Engineer: The target is a lipid-binding SYLF domain-containing protein from Flavobacteriaceae.

Target sequence: MKNLKKYGFMIFILSLVFNLDVNAQSKDQKDFIKDKDKETLVIDARYAMEELRENNADVARLADDAYGYVVFPNVGKGAFIAGGAAGNGVVYQGGEQIGWAQLRQVDVGLQIGGEAFREAIFFQTKQDLEEFKSGELEFTGGVSAVAITEGASRSVNFEDGMAVVTMPKGGAMIEISVGGQKFKYKDK

Starting binder: PSIEELARELMEDLAKAAMEQFKKLSAKPEDPDDPDWDKPFNDNFMEILEELQEKAKEILIKYAELA

Backbone model:
């Protein structure tokens, strides 16, 4: 009966509206937007890169080969169906920190648990890094990021001058996301 | 319309809303000596998320009423 299925769909949709109201998605995003202690951010970025390198040989190779890279050790996602993510990061060139970064993501998707992940972006050339630093770099729905998980080997290579990887923190859930990421840079 | 079609249209409307809000986000460089160098970016982002959540709620209610 078509009406029975439509009642189920309506009830499902109303439950999503309820979750939007009850989930303080902006709370998690506000918490990650605030400036973190920079000393702690640098320590966390170092640990995040160590974890990524230990869990994927291609990431380890890219970290050695890239002109520069940025590490966002803690990107928080609060939205269940529509919202975003935010994080603070450390930018490296030639193995040395050169600056700070912010990641802001606007998305829509079905998220089940999973409040945080790590993200790293490797820049193949100086021009690739300069585009990031300019604030003009953005990723939209078609950007390929490789999810790094323990016990799974995934191939990671430069595509159009960049390689993007993510790693769930602490047993992250399945995420379905459509939208974009944008970045802001500041020299050290 | 079928439930499958309603679900697809719902996701399309949500995706359009998210992309429209994303386009409003600006990360252009500012005065690097300003101690609040990131405040406009953060304020812009928070405004965008608030608007997206309101639009998403309106879209969800629209599809609940169509069912």
């Amino acid at each position: 009966m078509k009406n029975l299925k439509k009642y189920g769909f309506m009830i499902f949709i109303l439950s999503l509206v309820f979750n939007l109201d009850v989930n303080a998605q902006s709370k998690d995003q506000k918490d990650f937007i605030k400036d973190k202690d920079k000393e702690t951010l640098v320590i966390d970025a170092r640990y995040a890169m160590e974890e990524l390198r230990e869990n994927n040989a291609d990431v380890a190779r890219l970290a050695d080969d890239a002109y520069g890279y940025v590490v966002f050790p803690n990107v928080g996602k609060g939205a269940f169906i529509a919202g975003g993510a935010a994080g603070n990061g450390v930018v490296y060139q030639g193995g040395e920190q050169i600056g700070w970064a912010q990641l802001r993501q606007v998305d829509v998707g079905l998220q089940i648990g999973g409040e945080a992940f790590r993200e790293a972006i490797f820049f193949q050339t100086k021009q690739d890094l300069e585009e990031f630093k300019s604030g003009e770099l953005e990723f939209t729905g078609g950007v390929s990021a490789v999810a790094i998980t323990e016990g799974a080997s995934r191939s990671v290579n430069f595509e159009d001058g960049m390689a993007v990887v993510t790693m769930p923190k602490g047993g992250a859930m399945i995420e379905i996301s459509v939208g974009g990421q944008k970045f802001k840079y500041k020299d050290k | 319309p079928s439930i499958e079609e309603l679900a697809r249209e719902l996701m399309e409307d949500l995706a359009k809303a998210a992309m429209e809000q994303f386009k409003k986000l600006s990360a252009k460089p500012e005065d690097p000596d300003d101690p609040d160098w990131d405040k406009p970016f953060n304020d812009n982002f928070m405004e965008i998320l608030e608007e997206l959540q309101e639009k998403a709620k309106e879209i969800l209610i629209k599809y609940a009423e169509l069912a």

Analyst: All the structures and binding outcomes here are computed predictions, not measurements.

Engineer: What happens when the binder has valine in place of Leu10, asparagine in place of Asp34 and serine in place of Leu52?

Analyst: The modelled interface deteriorates, so the start remains the working design. Leu52, in the binder's second helix, rests against target Ala82, which the small, polar serine only grazes. Positions 10 and 34 lose marginal contacts. Lost hydrophobic packing is a plausible cause, though no change is tested alone.

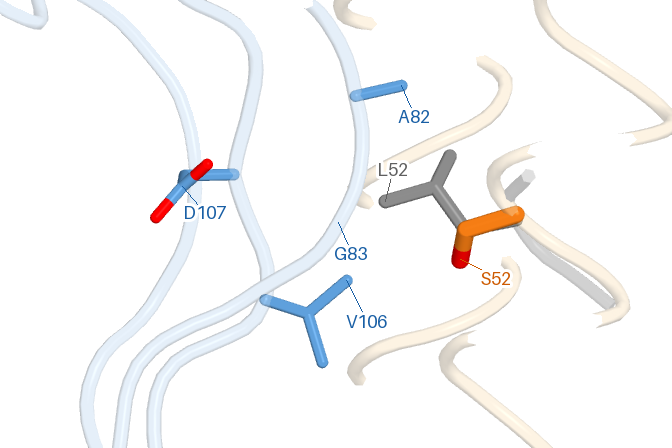
Serine (orange) in place of Leu52 (gray), with target Ala82, Gly83 and Val106 in blue. In every panel, a dashed line is a polar contact in that particular model; the description keeps to bonds found in a majority of the models.

Engineer: And glycine in place of Ala27, histidine in place of Phe45 and valine in place of Leu60?

Analyst: That design comes out behind in the prediction, with no reliable placement on the target. Beforehand, Ala27 meets target Lys182 and Lys184, Phe45 lies against target Ile33, Arg104 and Gln105, and Leu60 covers a hydrophobic stretch of target helix. Each replacement offers less nonpolar surface, so any could contribute.

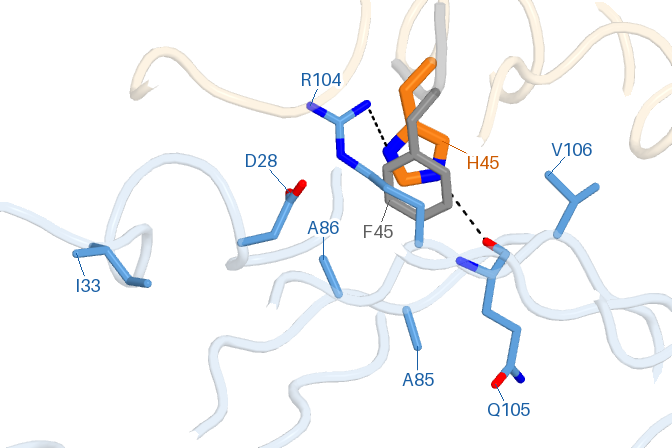
Histidine in place of Phe45, with target Ile33, Arg104 and Gln105.

Engineer: What about isoleucine in place of Met19 and aspartate in place of Phe22?

Analyst: The modelled interface deteriorates sharply, and the binder's position becomes uncertain. Both residues belong to its first helix. Met19 touches target Gly179, while Phe22 spans target Val106, Glu138, Thr140 and Gly180 through Lys182. Aspartate probably cannot fill that space and would bring negative charge near Glu138, although the isoleucine may also cost something.

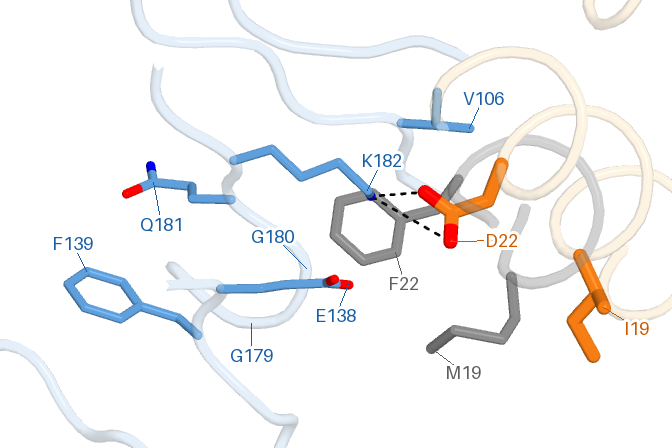
Aspartate in place of Phe22 and isoleucine in place of Met19, with target Val106, Glu138 and Gly179.

Engineer: How does tyrosine in place of Phe41 fare?

Analyst: It comes out ahead in the prediction and becomes the working design. Phe41, in the loop between the binder's helices, leans on target Gln102, Arg104 and Lys184. Tyrosine sits instead against target Ala85 and Ala86, hydrogen bonding to the backbone of Gly76 and Ala86. Its added hydroxyl may favor that placement in this version of the loop.

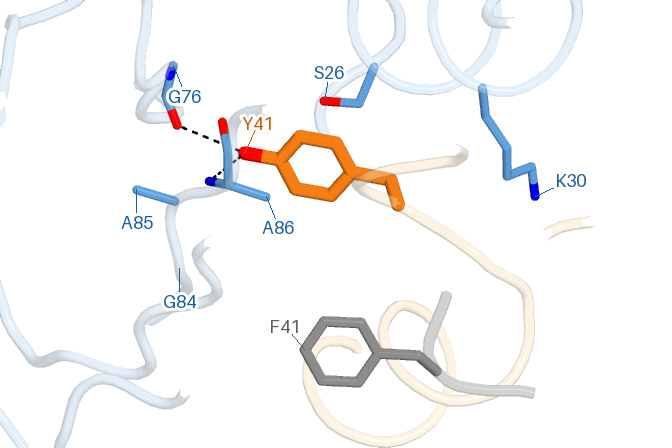
Tyrosine in place of Phe41, with target Gly76, Ala85 and Ala86, the old binder overlaid on the new pose.

Engineer: What of leucine in place of Lys28 and asparagine in place of Glu30?

Analyst: The modelled interface improves, and both loop changes are carried forward. Position 28 loses a backbone hydrogen bond to target Lys182, and position 30 stays against target Lys184 but gives up their salt bridge. These losses do not explain the gain.

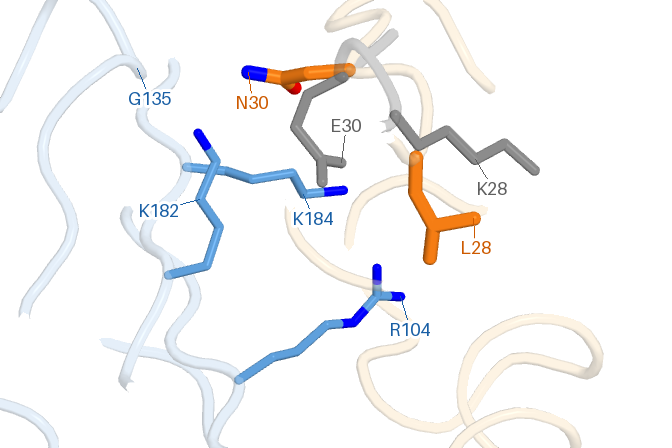
Asparagine in place of Glu30 and leucine in place of Lys28, with target Lys182 and Lys184.

Engineer: Suppose it has lysine in place of Gln21, arginine in place of Leu25 and leucine in place of Ile48.

Analyst: It falls far behind in the prediction, without a dependable pose. Gln21 and Ile48 only brush target Val106, whereas Leu25 nestles among target Arg104, Val106 and Lys182. Arginine there would face two positive side chains, making repulsion a reasonable suspect.

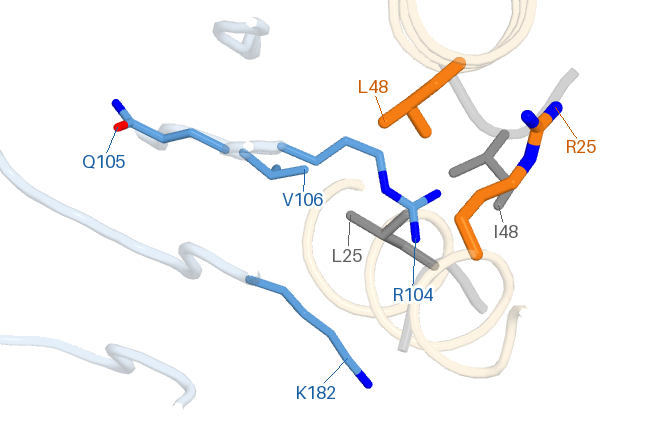
Arginine in place of Leu25 and leucine in place of Ile48, with target Arg104, Val106 and Lys182.

Engineer: And asparagine in place of Phe22, together with arginine in place of Leu25?

Analyst: The modelled interface deteriorates severely, again leaving no trustworthy pose. Two hydrophobic side chains that share target Val106 and Lys182 give way to polar ones. This suggests the patch needs nonpolar cover, but neither change is isolated.

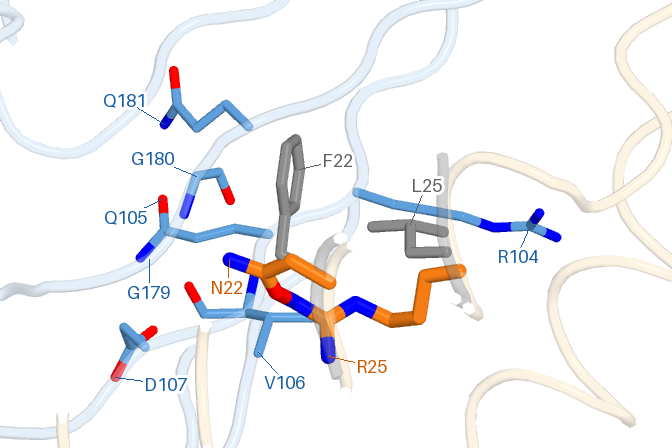
Asparagine in place of Phe22 and arginine in place of Leu25, overlaid on the earlier pose, with target Arg104, Val106 and Gly180.

Engineer: What follows from arginine in place of Tyr41, isoleucine in place of Leu49 and aspartate in place of Leu60?

Analyst: The design comes out far behind in the prediction. The binder shifts, and all three positions lose their steady contacts: 41 around target Ala86, 49 with target Gly84, and 60 with target Ile13, Leu16 and Val17. Binder Ile3 also leaves its site. Burying aspartate against hydrophobic residues is costly and may be part of the cause.

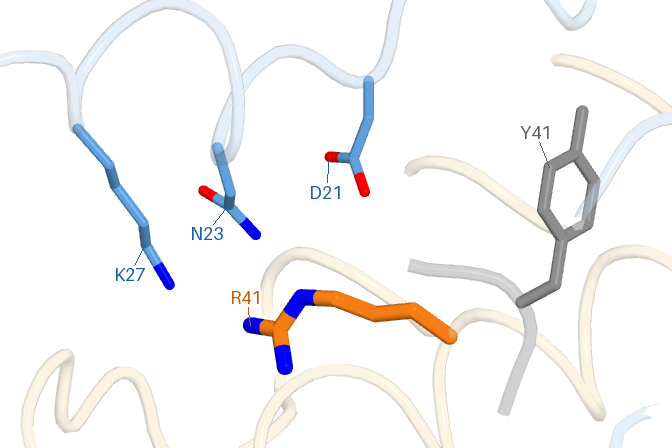
Arginine in place of Tyr41, with target Asp21, Asn23 and Lys27, the old binder overlaid on the new pose.

Engineer: How about aspartate in place of Asn30, methionine in place of Gln53 and leucine in place of Tyr63?

Analyst: The prediction is about level, so the working design stands. Position 30 still meets target Lys184, and 63 remains peripheral. Methionine reaches target Val22, Gln25 and Gln29, whereas glutamine makes only glancing contacts. Binder Asp43 gains a salt bridge while binder Lys57 loses one, so gains and losses may cancel.

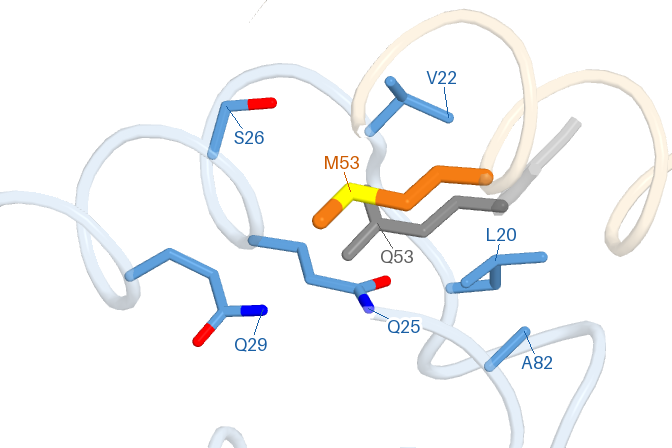
Methionine in place of Gln53, with target Val22, Gln25 and Gln29.

Engineer: What do tryptophan in place of Ala15 and tyrosine in place of Met19 do?

Analyst: The modelled interface holds roughly steady, and neither is kept. Position 15 trades target Val178 for Ser177, and tyrosine only skims target Gly179, where methionine rests. The larger rings apparently find little extra to grip.

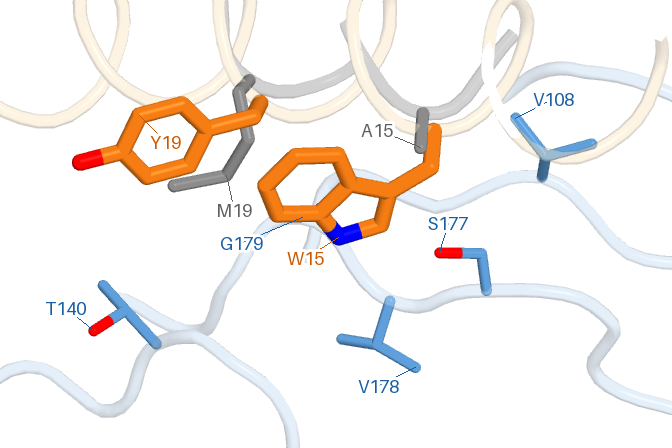
Tryptophan in place of Ala15 and tyrosine in place of Met19, with target Ser177, Val178 and Gly179.

Engineer: What if phenylalanine returns in place of Tyr41?

Analyst: It comes out about even in the prediction, so tyrosine stays. The hydrogen bonds to target Gly76 and Ala86 disappear, and the ring returns to target Gln102, Arg104 and Lys184. Binder residues 28 to 30 gain hydrogen bonds, which may compensate. Tyrosine's earlier advantage seems to depend on the surrounding loop.

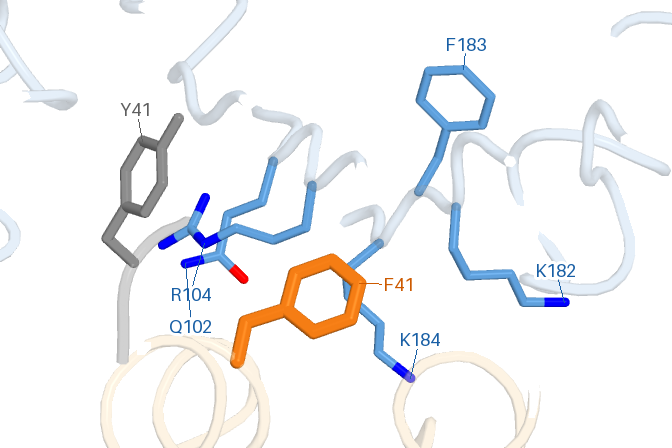
Phenylalanine in place of Tyr41, with target Gln102, Arg104 and Lys184, the old binder overlaid on the new pose.

Engineer: And asparagine in place of the binder's Asp38?

Analyst: With that one change, the modelled interface deteriorates. Aspartate forms a salt bridge with target Lys38 and a backbone hydrogen bond with target Asn88. Asparagine keeps neither, and binder Lys39 and Pro40 lose their backbone bonds to target Arg104. Since the two side chains are similar in size, the charge probably helps hold this loop in position.

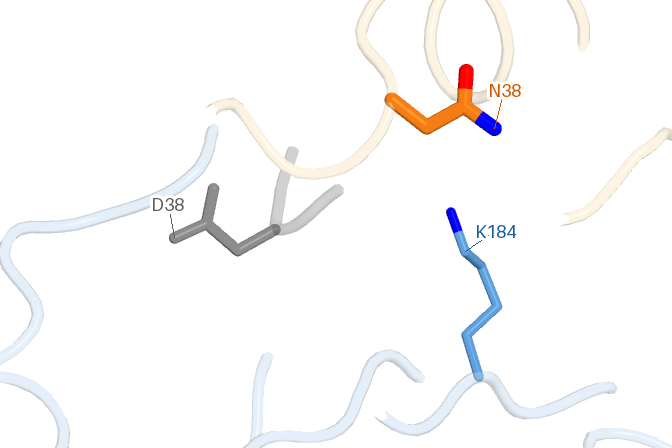
Asparagine in place of Asp38, with target Lys184, the old binder overlaid on the new pose.

Engineer: Consider phenylalanine in place of Tyr41, aspartate in place of Asn42 and tyrosine in place of Phe45.

Analyst: This comes out ahead in the prediction and is the new working design. Phe41 stays against target Ala85 and Ala86 without tyrosine's hydrogen bonds. Asp42 turns a faint contact with target Arg104 into a salt bridge. Tyr45 keeps a ring against that arginine and adds hydrogen bonds to the backbone of target Ala85 and Gln105. Either new polar interaction could help, but the credit belongs to the set.

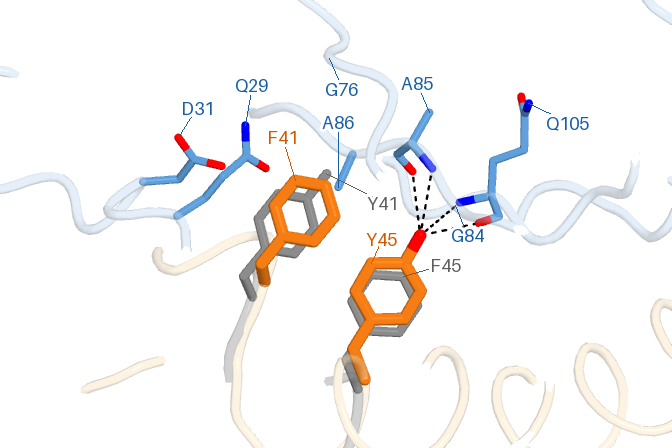
Phenylalanine in place of Tyr41 and tyrosine in place of Phe45, with target Ala85, Ala86 and Gln105.

Engineer: Where does leucine in place of Phe41 land?

Analyst: About level in the prediction, so phenylalanine remains. Leucine leaves target Ala85 and Ala86 for target Gln29, Lys30 and Ile33. Position 41 appears to have several resting places for a sizeable uncharged side chain.

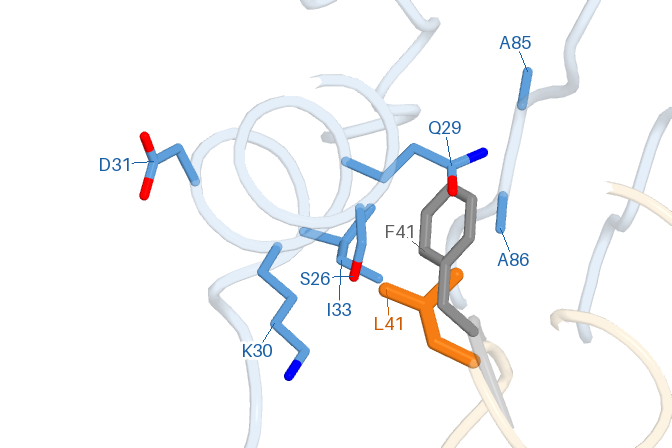
Leucine in place of Phe41, with target Gln29, Lys30, Ile33 and Ala85.

Engineer: What about glutamate in place of Lys39 and glycine in place of Pro40?

Analyst: The modelled interface deteriorates. Both original residues make backbone hydrogen bonds to target Arg104, and proline also lies against target Ala86 and Gly87. Neither replacement holds a lasting contact. Glycine may loosen a loop that proline stiffens, though the charge reversal could matter too.

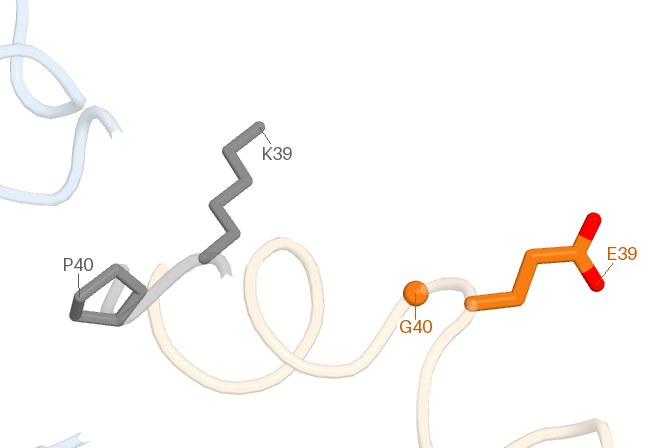
Glycine in place of Pro40 and glutamate in place of Lys39, the old binder overlaid on the new pose.

Engineer: And phenylalanine in place of Ala7, glutamate in place of Tyr45 and valine in place of Leu60?

Analyst: That combination comes out behind in the prediction. Phe7 adds packing against target Phe9 and Phe12, and Val60 retains leucine's partners, target Ile13, Leu16 and Val17. Glu45 forms a salt bridge with target Arg104 but gives up tyrosine's packing and hydrogen bonds. That trade may be unfavorable, although valine at 60 also appears in an earlier design that falls behind.

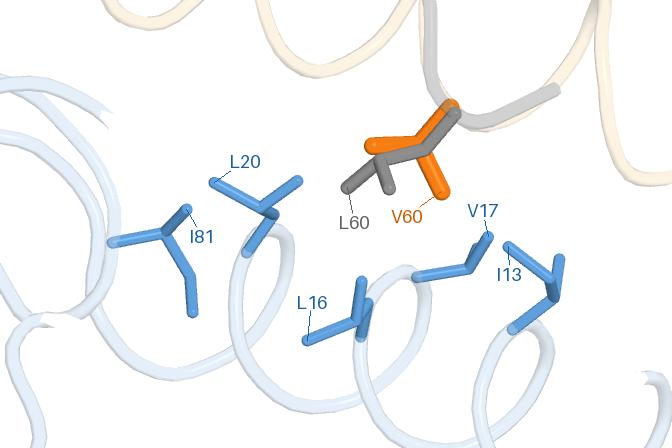
Valine in place of Leu60, with target Ile13, Leu16 and Val17.

Engineer: How do valine in place of Leu25, aspartate in place of Glu50 and glycine in place of Gln53 compare?

Analyst: The prediction is essentially unchanged, and none is carried forward. Valine keeps target Arg104 and Val106 while losing Lys182, so a smaller hydrophobic residue seems adequate. Positions 50 and 53 give up their contacts with target Lys27 and Ala79 at no evident cost.

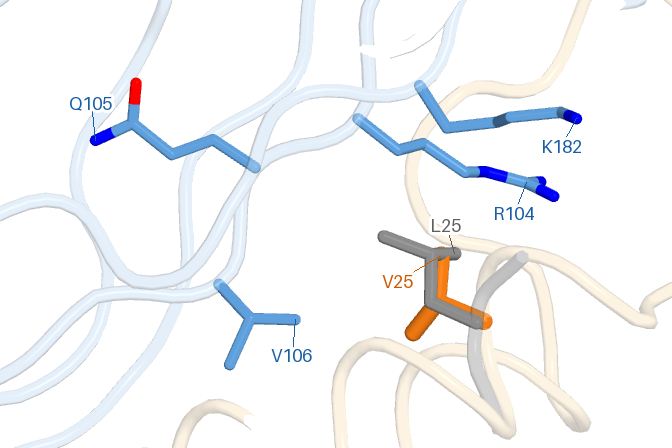
Valine in place of Leu25, with target Arg104, Val106 and Lys182.

Engineer: Which design is best overall?

Analyst: The one with leucine in place of Lys28, asparagine in place of Glu30, aspartate in place of Asn42 and tyrosine in place of Phe45, with position 41 back at phenylalanine. It comes out far ahead of the start in the prediction, and its interface is modelled with confidence.

Its sequence: PSIEELARELMEDLAKAAMEQFKKLSALPNDPDDPDWDKPFDDNYMEILEELQEKAKEILIKYAELA

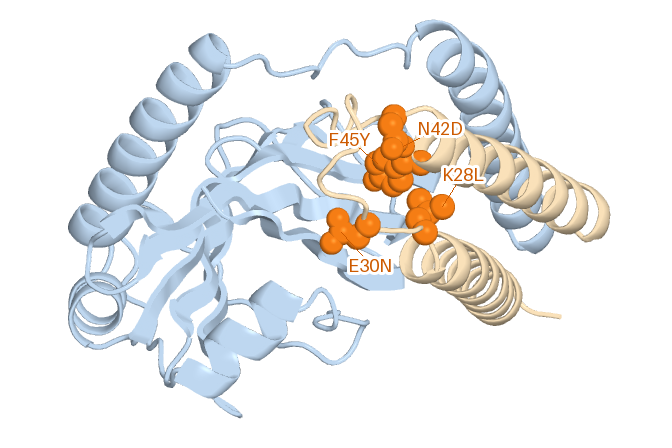
The whole final complex, with the target pale blue, the binder pale orange and side chains that differ from the start as orange spheres.

Engineer: So what does this target want from a binder?

Analyst: The predictions favor hydrophobic anchors on both binder helices: an aromatic ring at 22 against target Val106 and Gly179 through Lys182, leucine or valine at 25, and leucine at 60 against target Ile13, Leu16 and Val17.

In and beside the loop, they favor aspartates at 38 and 42, paired with target Lys38 and Arg104, along with proline at 40 and a tyrosine at 45 that bonds to the target's backbone. Position 41 accepts phenylalanine, tyrosine or leucine, depending on its neighbors. Binder Trp37 also makes broad contact, though it is never varied.

They disfavor removing the charge at 38, and designs with polar or charged residues at 22, 25 or 60, glycine at 40, or histidine or glutamate at 45. Of those cautions, only the one at 38 rests on a change made alone.